Mutating a minibinder against a Glaesserella parasuis HEPN domain protein

The target is a HEPN domain-containing protein from Glaesserella parasuis.

Target sequence: MIKHTELIERAEILSKQSSEIEWRDSIKHSYYYFYHELNQFLSKHKIDLMDKSYGEHQFAIEKLKSIENRSAKTLARYVQILKDKRVISCYKLDANVSQFQARQQLKECQNAIIKLKELDTLLQEK

Starting binder: SRIARKLKRQALKAKSDEEAIDIIAVVRELQPDPEREDAMSEKEAKQLRKEIYDIWQAVKAAQ

The two are predicted to dock like this:
């Protein structure tokens, strides 16, 4: 059993290394750190959709898009980019993945967490 | 656009990957907001992020 914060801590260590495989793992860990926070947020606010045909990552994005709030829709667009970079890092062996991209993903996942917490506060205010 | 020129000037002055990443992150916050006069299409924003990245790589290489 691990805490989700260990994912972002591991991602930071990996982003400072010198190999592409470590940078790819950093991108993956950064994304999963955010993804767990996103799922907790969606569950907390009971956000769901009738259409269940999506894969679980895309389903989370579609739930976020469904919120009647401009910031939520903007955040969903950010999450789509982060998810796509995770897909490249995990599956596209012919792609070039740089240390800059790993550090960028780390920072952008942390920024996405901040925006998610702002949205969380907004939805609690009824 | 005015905000695009400002961000590119900031990239010319960047001192680290982290500063360049922060500048690029601002571009993501500009889209999509149809109520903002400085809003960008997805295509424009993708191009601006590439331009900022290329500026930073050139600055970094010149050091």
């Amino acid at each position: 059993m691990i805490k989700h914060t260990e994912l972002i801590e591991r991602a930071e260590i990996l982003s400072k290394q010198s190999s592409e495989i470590e940078w790819r793992d950093s991108i993956k860990h950064s994304y999963y750190y955010f993804y767990h926070e996103l799922n907790q947020f969606l569950s907390k606010h009971k956000i769901d959709l009738m259409d269940k045909s999506y894969g679980e990552h895309q389903f989370a994005i579609e739930k976020l898009k469904s919120i009647e709030n401009r910031s939520a829709k903007t955040l969903a667009r950010y999450v789509q980019i982060l998810k796509d970079k995770r897909v490249i890092s995990c599956y596209k062996l012919d792609a070039n993945v740089s240390q800059f991209q790993a550090r960028q993903q780390l920072k952008e996942c942390q920024n996405a967490i901040i925006k998610l917490k702002e949205l969380d506060t907004l939805l609690q205010e009824k | 656009s005015r905000i695009a020129r400002k961000l590119k000037r900031q990239a010319l002055k960047a001192k680290s990957d982290e500063e360049a990443i922060d500048i690029i992150a601002v571009v993501r916050e500009l889209q999509p907001d149809p109520e903002r006069e400085d809003a960008m299409s997805e295509k424009e924003a993708k191009q601006l992020r590439k331009e900022i990245y290329d500026i930073w790589q050139a600055v970094k290489a010149a050091q």

All structures and binding effects here are computed rather than measured, so any of them may be mistaken.

1. Q: In the binder's second helix, Glu29 forms a salt bridge with target Lys115, and Gln31 grazes target Thr74 and Arg77. What does E29A/Q31E do? A: Predicted affinity is about unchanged, so the starting design remains the incumbent, the best so far and the base for the next step. Ala29 has no lasting contact, and Glu31 only brushes Arg77. The bridge may be dispensable, or the two mutations may offset each other.

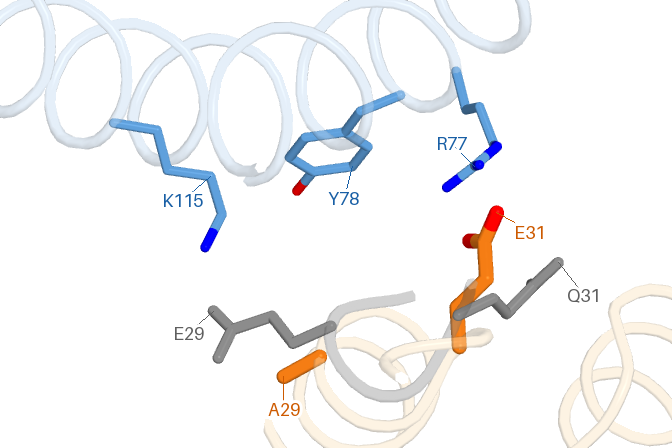
E29A/Q31E, with old side chains in gray, new ones in orange, and target Arg77, Tyr78 and Lys115 in blue. These views use one predicted model apiece and draw its polar contacts as dashes; a bond that most other predictions lack is treated as absent in the text.

2. Q: Binder Arg36 lies in a loop and makes no consistent contact with the target. Does R36P matter? A: The variant is predicted to bind more weakly and is dropped. It cannot be placed reliably on the target, and no lost contact explains why. Proline restricts the backbone, so it may distort the loop.

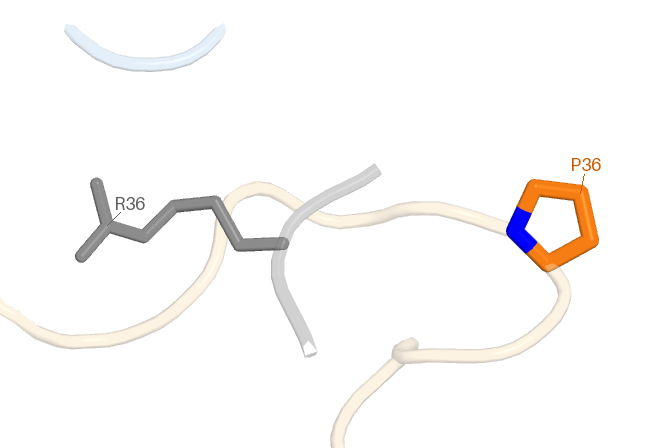
R36P laid onto the incumbent's pose, with no target residue near enough to draw.

3. Q: Glu18, in the binder's second helix, forms a salt bridge with target Arg103. What happens with the hydrophobic replacement E18I? A: Predicted affinity decreases, and the incumbent stays. The modelled binding position becomes uncertain, so the new contacts are unknown. Isoleucine cannot pair with arginine's positive charge, which probably accounts for the loss.

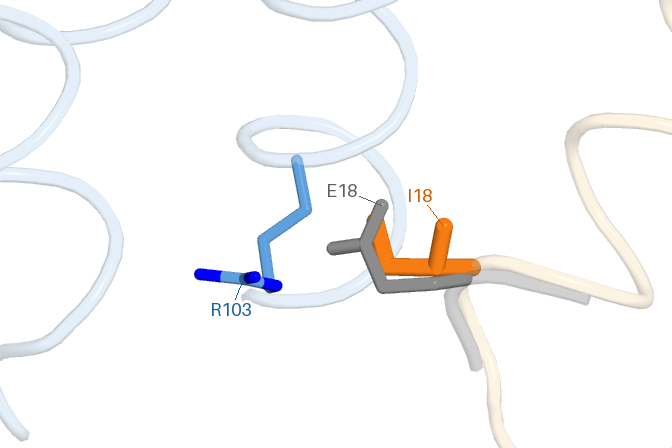
E18I overlaid on the incumbent's pose, beside target Arg103.

4. Q: Next door, binder Asp17 rests against the ring of target Phe100. How does D17V fare? A: Weaker binding is predicted, with no dependable docking arrangement, so Asp17 is kept. Valine looks like a natural partner for an aromatic ring, but aspartate often stabilizes the beginning of a helix and may have that role here.

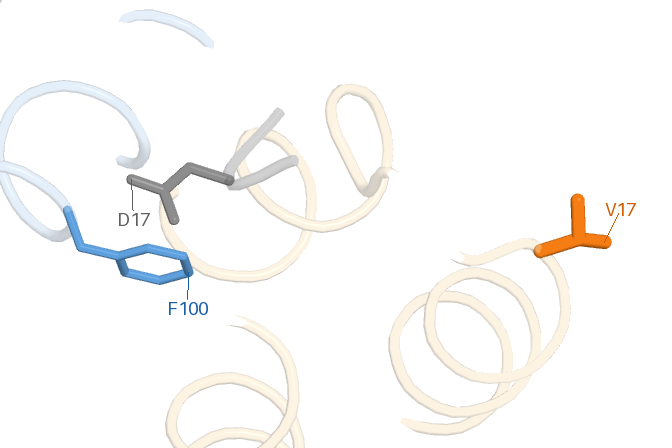
D17V superimposed on the incumbent's pose, with target Phe100.

5. Q: Binder Glu18 and Asp22, a helical turn apart, form salt bridges with target Arg103 and Lys107 respectively. What follows from E18R/D22S? A: The pair decreases predicted affinity and is discarded. No clear binding mode emerges. Removing both acids and putting a positive charge near two basic target residues plausibly spoils the charge match, though the step cannot divide the blame.

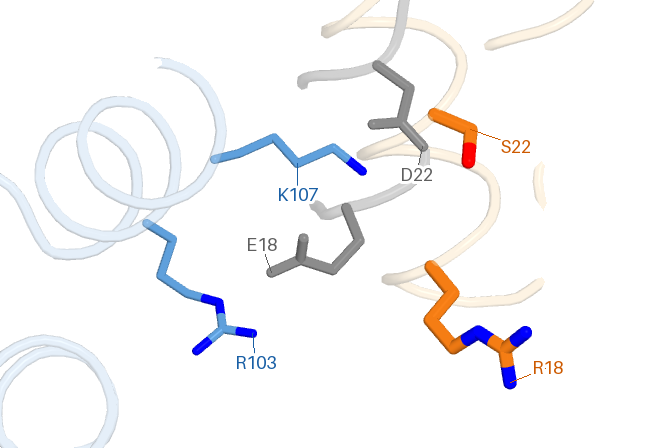
E18R/D22S laid onto the incumbent's pose, with target Arg103 and Lys107.

6. Q: D17F puts an aromatic ring in place of binder Asp17, which touches target Phe100. What is the effect? A: This variant is predicted to bind more weakly and is set aside. Its placement is too uncertain to show any ring stacking. With both a small and a large hydrophobic residue losing, aspartate's charge or helix-stabilizing role seems more valuable than added nonpolar surface.

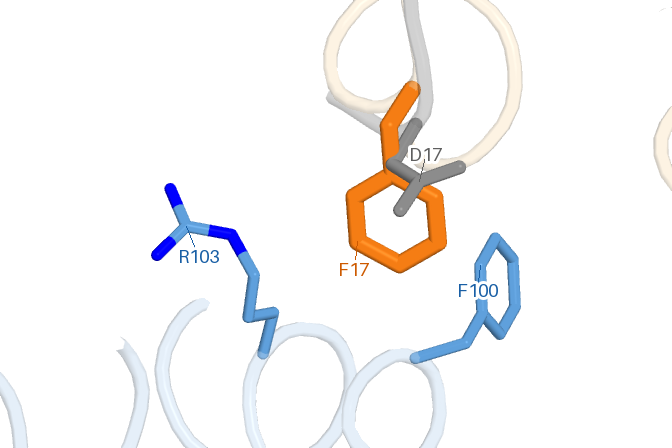
D17F overlaid on the incumbent's pose, near target Phe100 and Arg103.

7. Q: In the loop after the binder's second helix, Asp33 forms a salt bridge with target Arg70. What does D33L change? A: Predicted affinity decreases, so Asp33 stays. Leucine's contacts cannot be assigned with confidence. It branches like aspartate but has no charge, suggesting that the pairing with Arg70 matters.

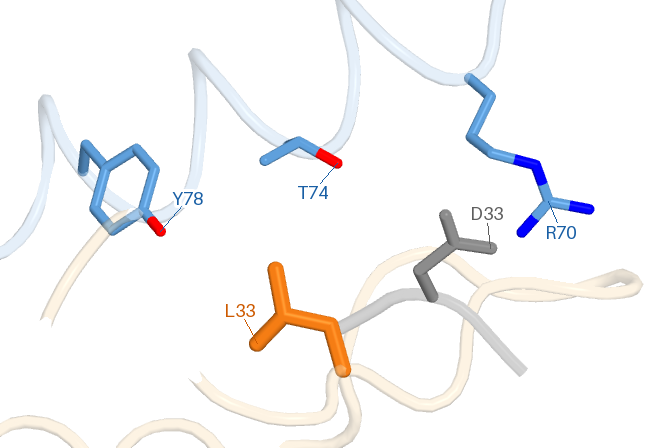
D33L with target Arg70, Thr74 and Tyr78.

8. Q: Ile21, in the binder's second helix, nestles among target Phe100, Arg103, Gln104 and Lys107. How does I21K compare? A: The lysine variant is predicted to bind more weakly and is not kept. It has no well-defined position on the target. Lysine probably gives up snug hydrophobic packing while bringing a positive charge close to Arg103 and Lys107.

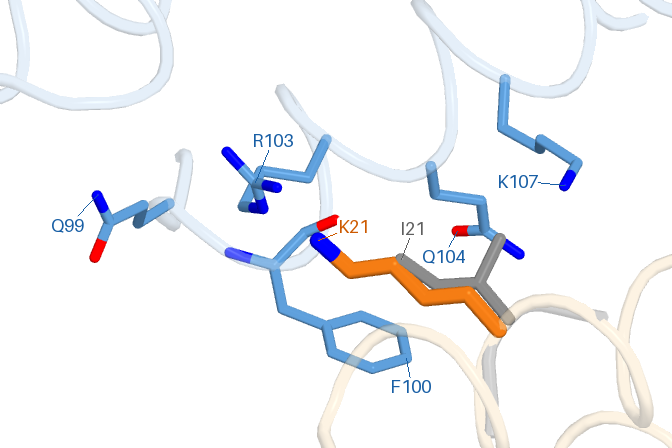
I21K laid onto the incumbent's pose, among target Gln99, Phe100, Arg103, Gln104 and Lys107.

9. Q: One turn along, binder Ile24 also leans on target Phe100. What comes of trimming one carbon with I24V? A: Predicted affinity decreases, and Ile24 is retained. The complex is too uncertain for its contacts to be read. Valine may fall short of the ring, or its lower preference for helices may unsettle this segment.

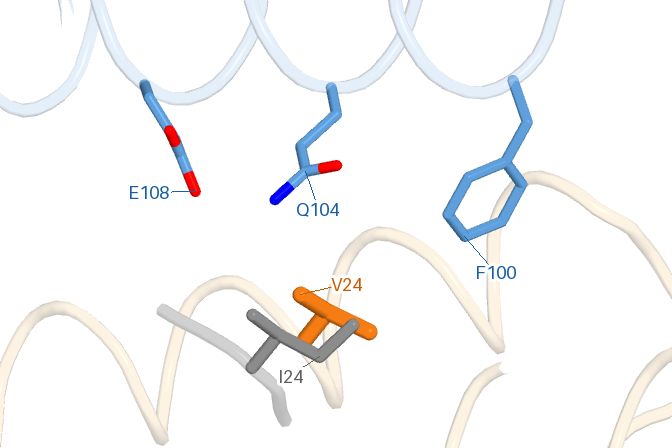
I24V with target Phe100, Gln104 and Glu108.

10. Q: Binder Gln31 lightly touches target Thr74 and Arg77, while Glu35 in the binder's loop has no regular target partner. What does Q31T/E35W do? A: It is predicted to weaken binding, leaving the incumbent in place. With no trustworthy bound arrangement, contacts offer no explanation. Threonine may suit the helix poorly, or the loop may miss an acid near this basic surface.

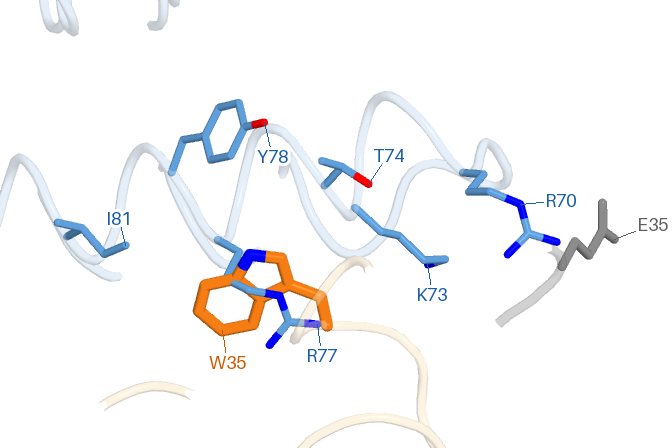
E35W overlaid on the incumbent's pose, with target Arg70, Lys73, Thr74, Arg77, Tyr78 and Ile81.

11. Q: E18D shortens binder Glu18, the salt-bridge partner of target Arg103, by one carbon. What is the result? A: Predicted affinity increases, and this variant becomes the incumbent. Asp18 keeps the bridge, so the contact alone does not explain the gain. A shorter acid may lose less freedom of motion on binding while supplying the negative charge that isoleucine and arginine lack.

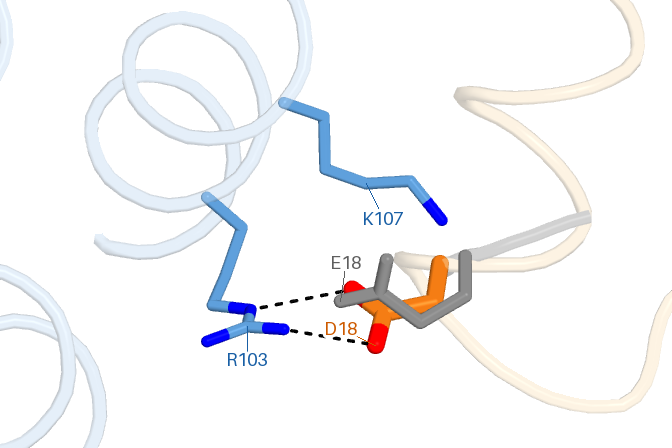
E18D with target Arg103 and Lys107.

12. Q: Binder Asp18 now pairs with target Arg103, and Pro32, at the end of the same binder helix, just reaches target Arg70. How does D18W/P32L fare? A: Predicted affinity decreases sharply, and neither mutation is carried forward. The variant has no reliable placement. Losing the acid at position 18 is a likely cause, given the earlier steps, but leucine's own effect is not isolated.

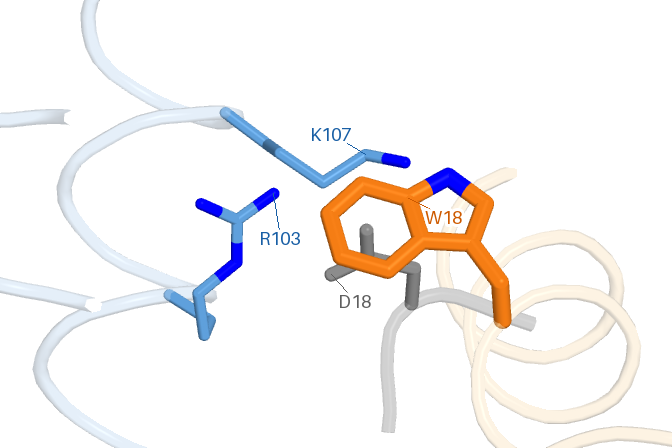
D18W superimposed on the incumbent's pose, beside target Arg103 and Lys107.

13. Q: What if only binder Pro32, with its glancing contact to target Arg70, is changed by P32V? A: The design is predicted to bind far more tightly and takes over as the incumbent. Val32 packs against target Thr74, Arg77 and Tyr78, and its backbone hydrogen-bonds to Arg77. Binder Glu29 gains a hydrogen bond to target Tyr78, and two contacts of the starting design return: binder Arg28 against target Ile81, and binder Asp33 bridging to target Arg70. Binder Trp56 loses touch with target Phe100. Replacing proline probably relaxes the helix end and lets a compact hydrophobic group settle into this patch.

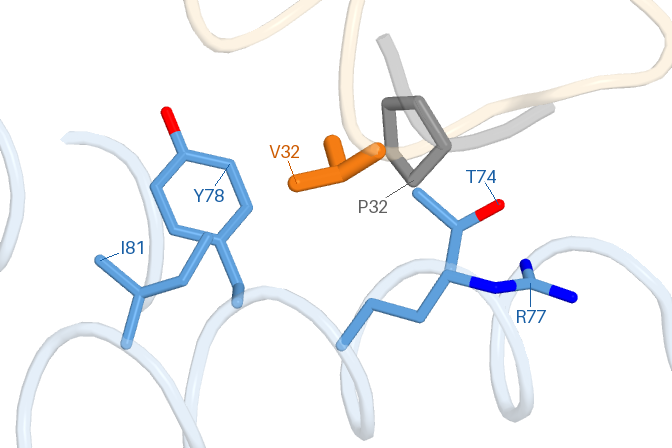
P32V with the old binder laid onto the new pose, alongside target Thr74, Arg77, Tyr78 and Ile81.

14. Q: In the incumbent's loop, Asp33 holds its salt bridge with target Arg70. What does D33Y bring? A: A large decrease in predicted affinity follows, and Asp33 is kept. Tyr33 lies against target Thr74 and Lys115 and hydrogen-bonds to the latter. However, Arg70 loses its bridges to both Asp33 and binder Glu35, which also pairs with it in the incumbent. As with D33L, removing the acid seems costly, and the new contacts apparently cannot compensate.

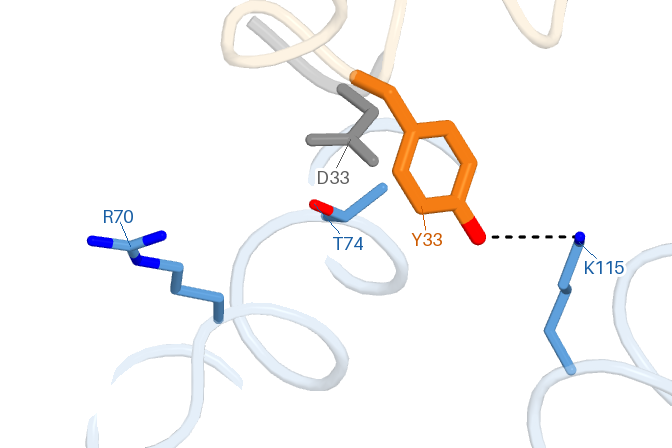
D33Y with target Arg70, Thr74 and Lys115.

15. Q: Lys50, in the binder's third helix, has no persistent target contact. Does K50Q make a difference? A: Predicted affinity stays about level, and the incumbent is unchanged. Gln50 does not engage the target either, so the position is probably too remote for this change of charge to count.

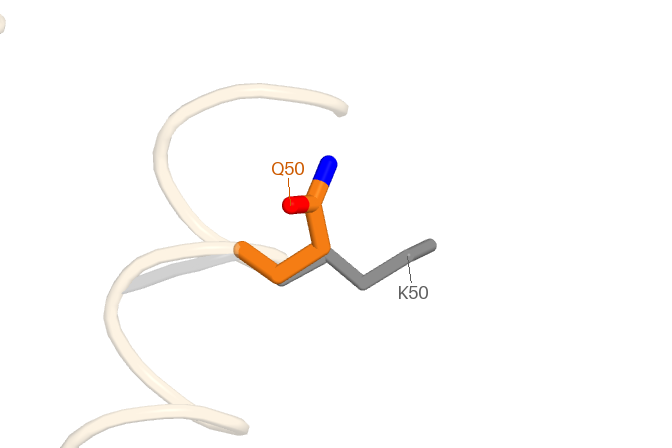
K50Q, with no target residue close enough to show.

16. Q: Arg36, in the binder's loop, now skims target Arg70. What happens with R36Y? A: The variant is predicted to bind more weakly, so Arg36 remains. Tyr36 makes only faint contact with target Arg70 and Lys115, which does not explain the decrease. Since proline also loses here, arginine may help maintain the loop's shape.

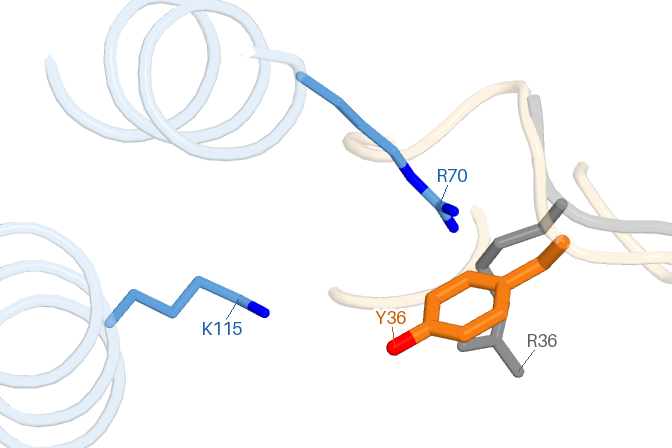
R36Y with target Arg70 and Lys115.

17. Q: Ala25, in the binder's second helix, scarcely reaches target Lys107 and Asn111, and Arg49 in its third helix brushes target Gln104. What does A25I/R49M do? A: Predicted affinity increases, making this the new incumbent. Ile25 fits against target Lys107, Glu108 and Asn111, while Met49 has no stable contact. Binder Asp18 adds packing against target Lys107. Binder Glu29 shifts its hydrogen bond from target Tyr78 to Asn111 and packs against target Lys115. Isoleucine plausibly fills space that alanine leaves empty, but removing Arg49's positive charge could also help, and neither mutation is tested alone.

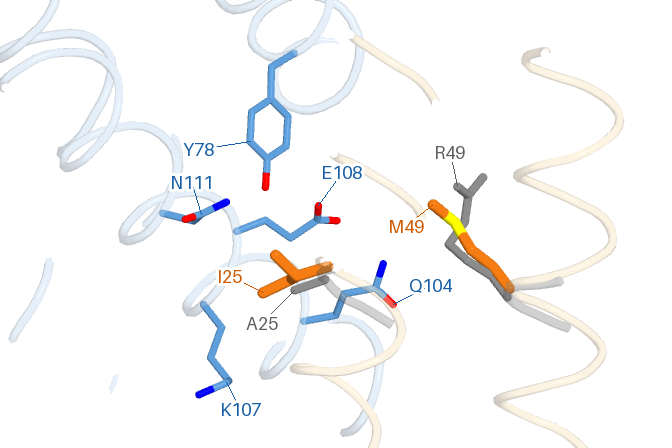
A25I/R49M with target Tyr78, Gln104, Lys107, Glu108 and Asn111.

The best design overall carries E18D/A25I/P32V/R49M. It is predicted to bind far more tightly than the starting binder, and its interface is modelled with confidence.

Final binder: SRIARKLKRQALKAKSDDEAIDIIIVVRELQVDPEREDAMSEKEAKQLMKEIYDIWQAVKAAQ

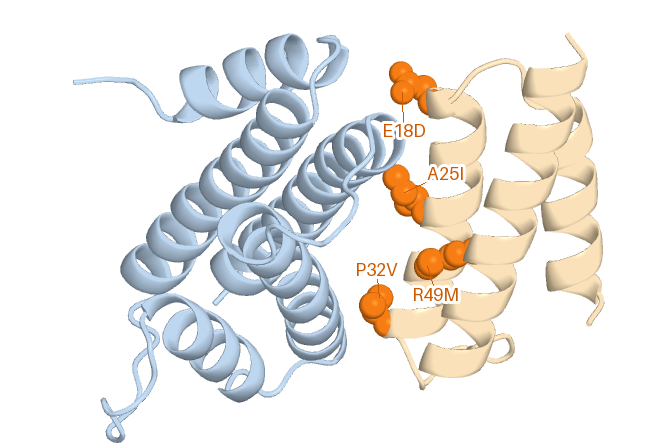
The whole final complex, with the target in pale blue, the binder in pale orange and the side chains that differ from the start as orange spheres.

For this target, the predictions favor a helix that presents a hydrophobic stripe bordered by acids. At one end, binder Ala20, Ile21 and Ile24 gather around target Phe100, joined by Tyr53 from the third helix. Isoleucine is preferred to lysine at position 21 and to valine at 24. The stripe continues through Ile25, whose benefit is seen only together with Met49, and ends at Val32, a compact hydrophobic residue against target Thr74, Arg77 and Tyr78. Between them, binder Arg28 packs against target Tyr78 and Ile81 and pairs with target Glu108, although no step tests it.

The favored acids meet the target's basic residues: binder Asp18 pairs with Arg103, Asp22 with Lys107, and Asp33 and Glu35 with Arg70. The evidence is clearest at position 18, where aspartate is preferred even to glutamate, and at position 33. The bridge from binder Glu29 to target Lys115 appears less important, at least in the starting design.

The predictions argue against replacing binder Asp17, Asp18 or Asp33 with hydrophobic or aromatic residues, even where new packing seems available. They also disfavor proline at position 32 relative to valine, and proline or tyrosine in place of Arg36, a reminder that a residue can matter while hardly touching the target.